Minibinder variants against a Colwelliaceae prephenate dehydrogenase

A leucine flanked by isoleucines lies in the middle of a helical site on prephenate dehydrogenase from Colwelliaceae, forming a nonpolar strip with charged and polar residues along its borders.

Target sequence: MADPVEQQLIDNISQLLKRSIVADSALQQLRAEDKAKFSQVFSNDSPFERKANTFQPYIEEIADDLLIWQQSKSKPLLIKLVKKIEQLFKVLTEFESHYTNKG

Starting minibinder, 90 residues: PRERYVEILFEVDKEVEKKYGEEVVKSEEILFLFYLIQKNMSRIEEKGVSEKEFREFLREMAEYLVKNKDKKEVKKIFKEIEEEINKFLN

That leucine is the target's L17. Binder helix 3 lies across it, while helix 1 meets target K18, I21, V22 and Q28. All structures and outcomes here are computed rather than measured, with each change in binding reflecting how a structure prediction model rates that variant's interface. Each variant makes one substitution in the working design, the best so far, and is compared with it.

What happens with L31E, on binder helix 3, where the leucine rests against target I13, S14 and L17? The substitution is predicted to impair binding and is set aside. The variant cannot be placed reliably on the target, so its contacts are unknown, but burying a carboxylate in this largely nonpolar patch is probably costly.

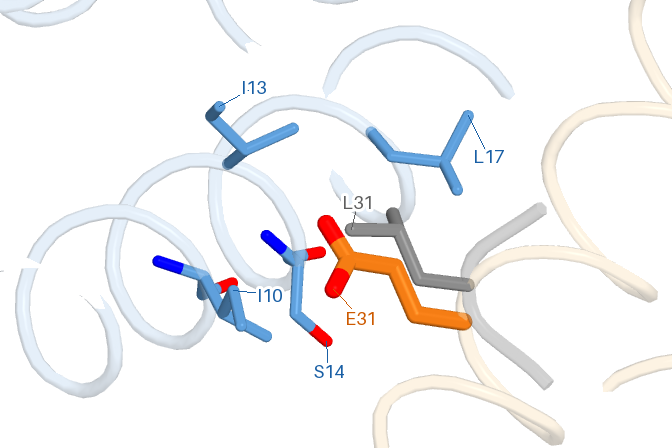
L31E beside target I10, I13, S14 and L17, with the old side chain in gray, the new one in orange and target residues in blue. Dashes in these pictures mark polar contacts in a single prediction; only those that persist from model to model count as bonds in the text.

How does F10L fare, replacing a helix 1 ring that touches target K18 and V22? Predicted binding is essentially unchanged, and the working design keeps F10. The leucine only grazes V22, and binder F34 loses target L17, but binder D13 settles against target K18 and binder Q38 against L17. These gains and losses may cancel.

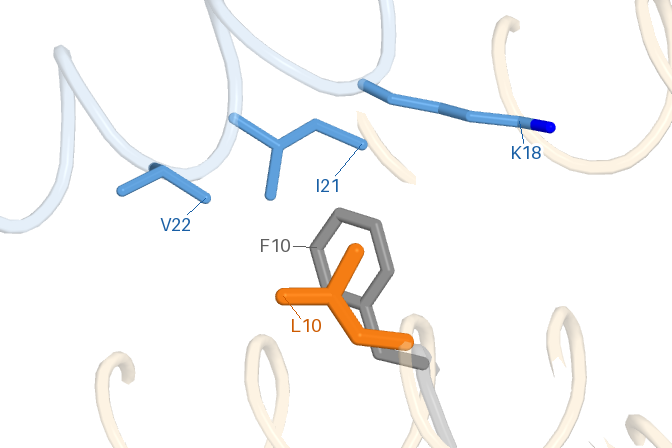
F10L with target K18, I21 and V22.

Binder Y35, on helix 3, contacts target L17, I59 and E60, so what does Y35V do? The variant is predicted to bind far more tightly and becomes the working design. Valine keeps L17 and picks up target A63. Elsewhere, binder Q38 reaches L17, binder K39 forms a salt bridge with E60, and binder E45 hydrogen-bonds to target Q28. The smaller side chain probably lets the whole helix seat better.

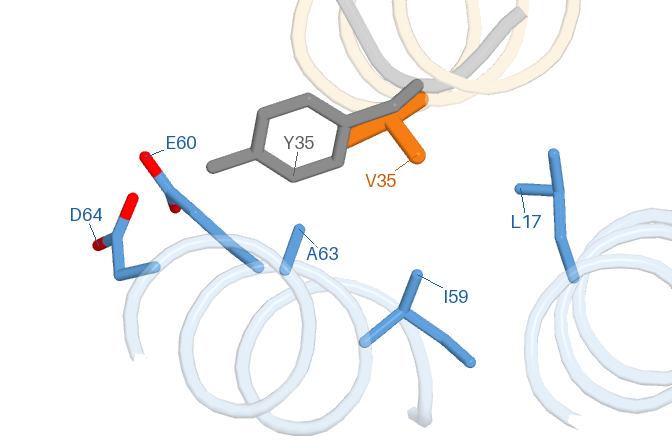
Y35V among target L17, I59, E60, A63 and D64.

What follows from L31V, which shortens the helix 3 side chain lying against target I13, S14 and L17? It underperforms in silico, so L31 stays. Valine retains only S14. Binder F34 also loses L17, and binder V35 trades target A63 for I59. Being nonpolar seems insufficient here without leucine's reach.

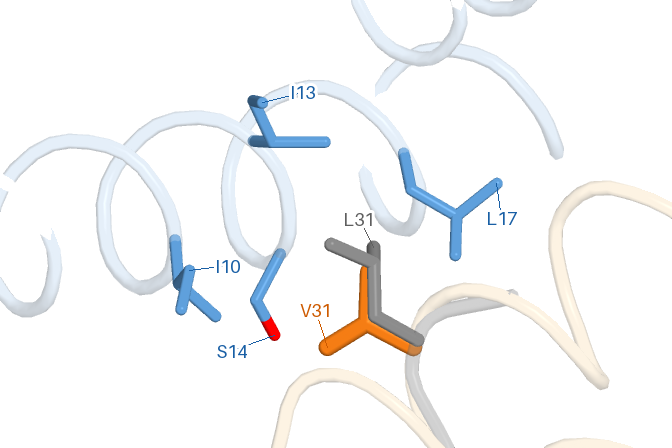
L31V facing target I10, I13, S14 and L17.

Farther along helix 3, binder E45 hydrogen-bonds to target Q28. What is the effect of E45S? It is predicted to be harmful and is dropped. Serine makes no lasting contact with the target, and binder V35 loses target A63. Although serine can form hydrogen bonds, it is probably too short to span this gap.

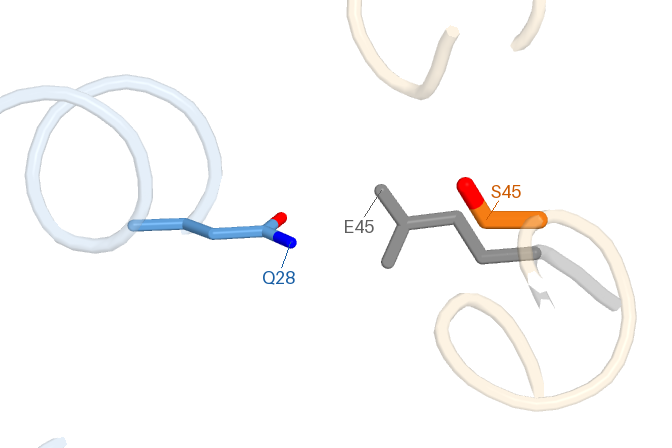
E45S and target Q28.

How does the charge reversal R2E play out on helix 1, where arginine leans on target S25 and Q28? Predicted binding is much weaker, and R2 is retained. Glutamate merely brushes Q28. Binder K26 gains a salt bridge with target D11, but binder F34 and Q38 both lose target L17, and Q38 loses its hydrogen bond to target S20. Repulsion from nearby target D24 may add to the cost of losing arginine's contacts.

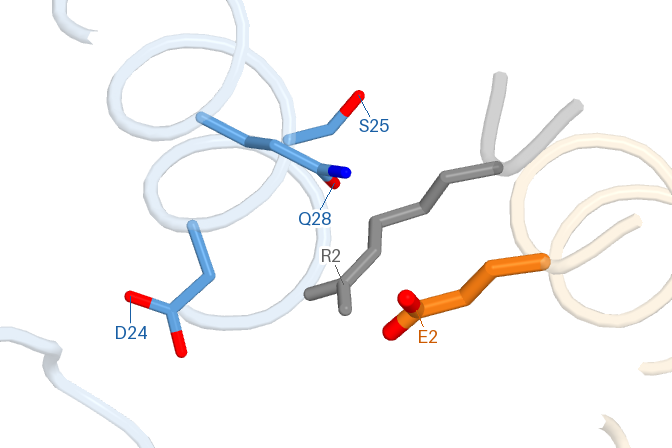
R2E near target D24, S25 and Q28.

What if that arginine, in contact with target S25 and Q28, is replaced by a neutral residue in R2V? This is predicted to impair binding and is not kept. Valine hardly reaches Q28, binder F34 loses target L17, and hydrogen bonds disappear from binder Q38 to target D24 and from binder E45 to Q28. Together, the two substitutions suggest that arginine's length or positive charge helps, and that a negative charge costs extra.

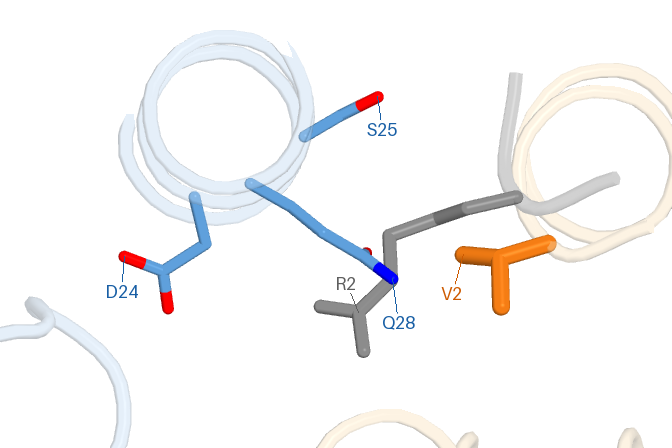
R2V near target D24, S25 and Q28.

Binder L9, on helix 1, touches target I21. What does L9Y bring? The variant underperforms badly in silico, leaving L9 in place. Tyrosine keeps I21 and adds target K18, while binder F34 loses target L17. The bulky ring may disturb how helices 1 and 3 sit together on the target, despite its added contact.

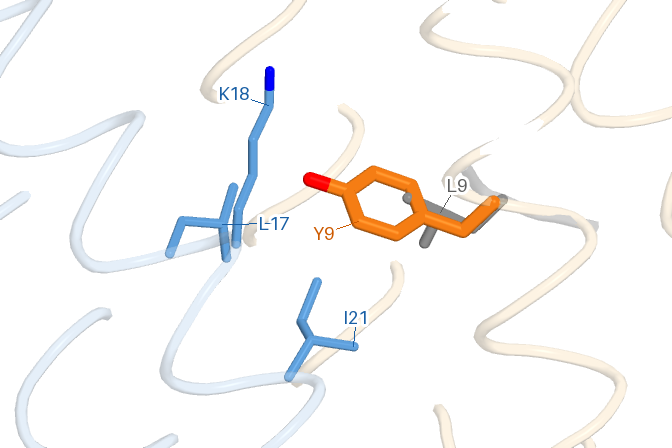
L9Y alongside target L17, K18 and I21.

What comes of F32A, removing a helix 3 ring that rests on target L67? It is predicted to be very harmful and is discarded. Alanine has no persistent contact with the target, and binder K39 parts from target Q56. A methyl group probably cannot replace the nonpolar surface that phenylalanine buries against L67.

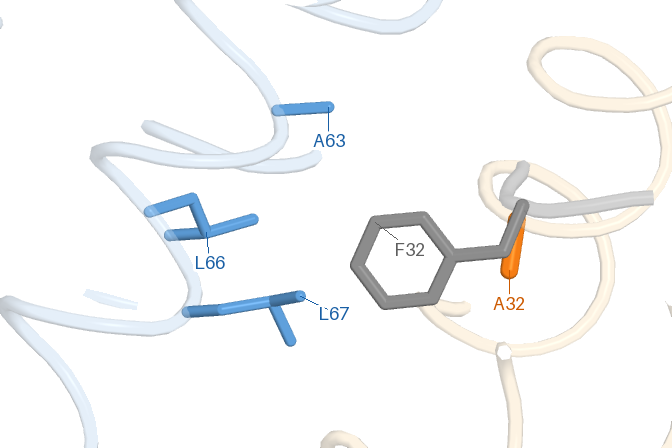
F32A with target A63, L66 and L67.

Binder I37 sits on helix 3 without consistently touching the target. How does I37Y compare? It is predicted to bind far more weakly, so I37 remains. Tyrosine does not engage the target either, and the only contact lost is between binder K39 and target Q56. The contacts do not explain so large an effect, though the ring might disrupt the binder's own packing.

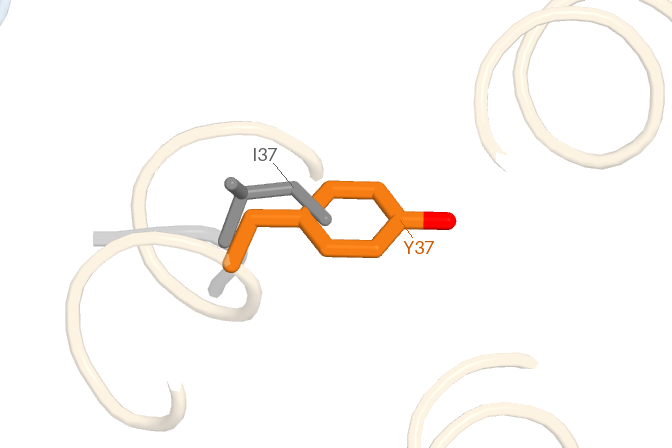
I37Y, with no target residue close enough to draw.

What is the result of F34S, where the helix 3 phenylalanine meets target L17? The substitution is predicted to impair binding severely and is left behind. Serine still touches L17, but binder R2 loses target Q28, binder V35 loses target A63, and binder Q38 no longer hydrogen-bonds to target D24. These scattered losses suggest that the large nonpolar ring also braces the surrounding interface.

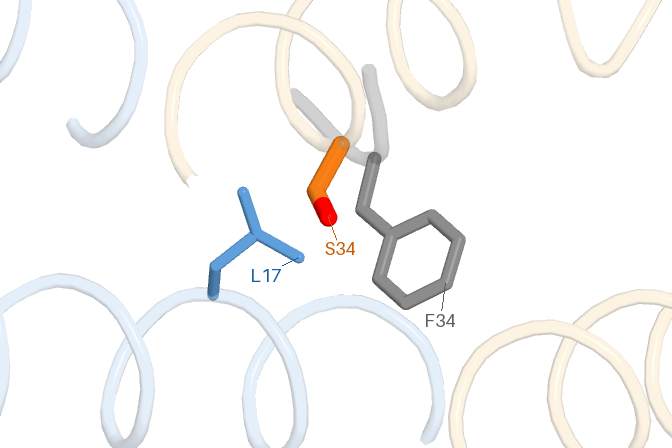
F34S next to target L17.

On helix 1, binder V6 nestles against target I21. What does V6M change? The variant strongly underperforms in silico, and V6 stays. Methionine keeps I21, binder Q38 gains a backbone hydrogen bond with target Q56, and binder K39 gains a salt bridge with target D64. However, binder R2 loses target S25 and Q28, and binder F10 loses target K18. The longer side chain probably pushes helix 1 out of position.

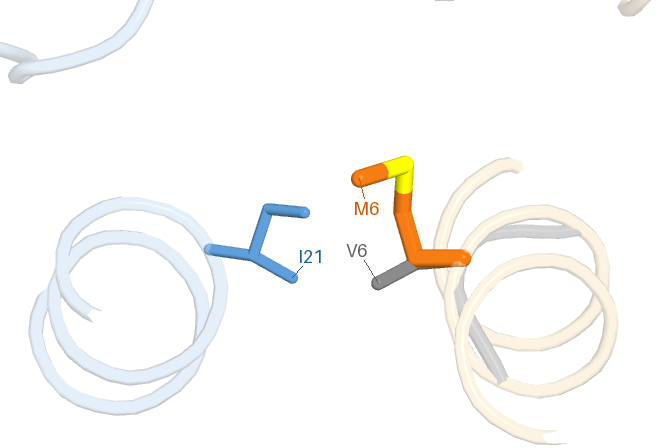
V6M at target I21, with the old binder laid onto the new pose.

Binder K39, on helix 3, lies against target Q56 and E60 and forms a salt bridge with the latter. How does K39A fare? Much weaker binding is predicted, so the lysine is kept. The modelled placement is too uncertain to read new contacts from it. Alanine lacks both the charge and the long side chain, which plausibly help fix helix 3 beside E60.

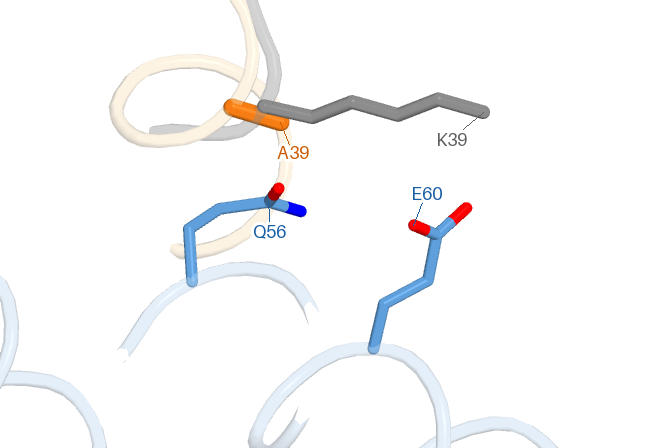
K39A with target Q56 and E60, the variant laid onto the earlier design's pose.

What about L31W, enlarging the helix 3 residue that meets target I13, S14 and L17? It is predicted to be highly harmful and is rejected. No dependable bound arrangement emerges, and tryptophan may simply be too large. Taken with glutamate and valine, it points to a patch that suits leucine in both size and chemistry.

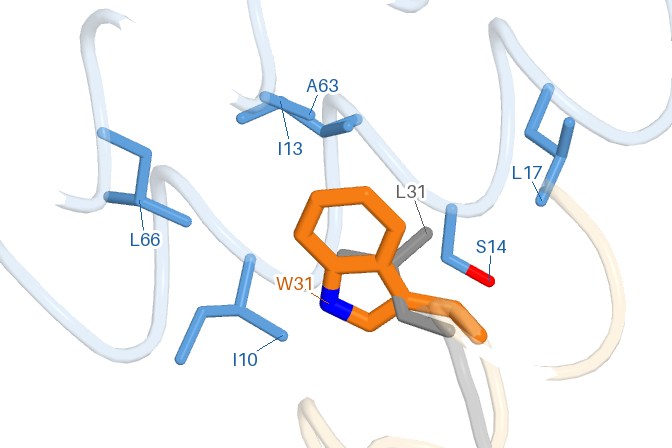
L31W amid target I10, I13, S14, L17, A63 and L66.

Binder K26, on helix 2, only skims target Q7, I10 and D11. What does K26R do? It is predicted to improve binding and joins Y35V in the working design. Arginine makes a backbone hydrogen bond with Q7 and a salt bridge with D11. Since the charge is unchanged, the gain probably comes from the reach and hydrogen-bonding geometry of its guanidinium group.

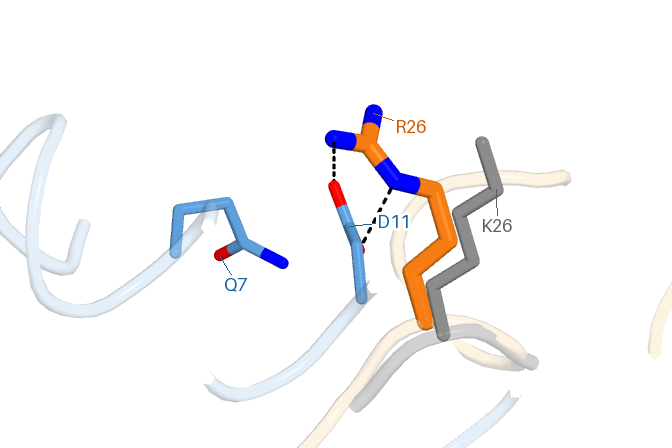
K26R with target Q7 and D11.

How does L65V turn out, on helix 4, where the leucine has no regular contact with the target? The variant outperforms the working design in silico and takes its place. Valine also stays off the target, while binder F32 loses target L66, binder K39 loses target Q56, and binder Q38 loses its hydrogen bond to target D24. The contacts do not account for the gain, which might arise from repacking within the binder.

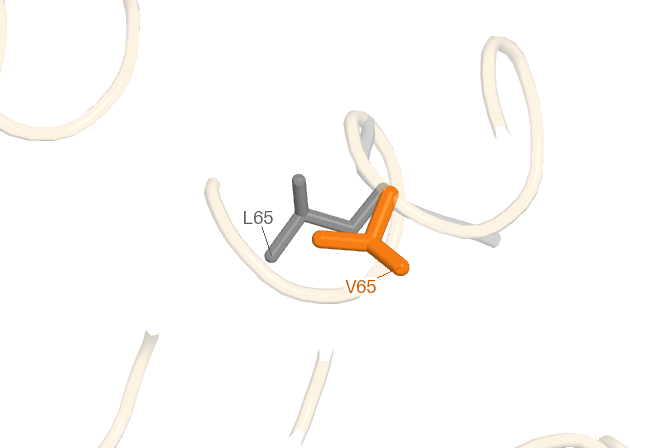
L65V, with no target residue near enough to show.

Binder Q38, on helix 3, touches target L17, I21 and Q56 and hydrogen-bonds to target S20. What happens with Q38L? The variant is predicted to bind more weakly, so Q38 stays. Leucine keeps L17 and I21 and makes a backbone hydrogen bond with Q56, but loses the bond to S20. Binder K39 gains a salt bridge with target D64, while binder R2 loses target S25 and Q28 and binder L9 loses I21. Glutamine's amide probably helps align the binder at this partly polar spot.

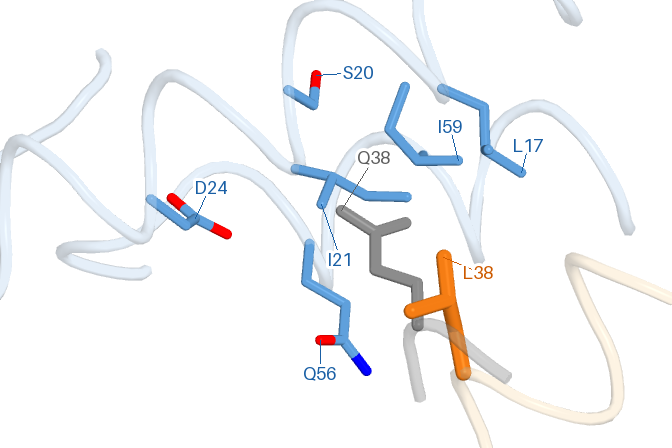
Q38L among target L17, S20, I21, D24, Q56 and I59.

The best design overall carries Y35V, K26R and L65V. It is predicted to bind far more tightly than the start, with a confidently modelled interface.

Final sequence: PRERYVEILFEVDKEVEKKYGEEVVRSEEILFLFVLIQKNMSRIEEKGVSEKEFREFLREMAEYVVKNKDKKEVKKIFKEIEEEINKFLN

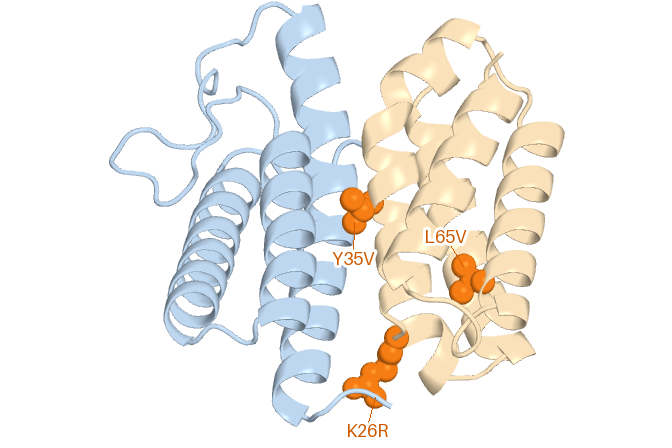
The final complex, with the target in pale blue, the binder in pale orange and side chains that differ from the start as orange spheres.

The predictions favor a binder that covers the target's nonpolar strip with closely fitted side chains. On helix 3, that means leucine at 31 against target I10, I13, S14 and L17, phenylalanine at 32 against target A63 and L67, phenylalanine at 34 against L17, and a compact valine at 35 between L17 and A63. On helix 1, valine at 6 and leucine at 9 suit target I21, while position 10 accepts phenylalanine or leucine.

Around that core, the predictions favor long polar side chains: arginine at 2 for target S25 and Q28, arginine at 26 for target Q7 and D11, glutamine at 38 for target S20, lysine at 39 for target E60, and glutamate at 45 for Q28. Away from the interface, they prefer valine to leucine at binder position 65. They argue against extra bulk at binder positions 6, 9, 31, 35 and 37, negative charge at 2 or 31, losing the amide at 38, and shortening the side chains at 2, 31, 32, 34, 39 or 45.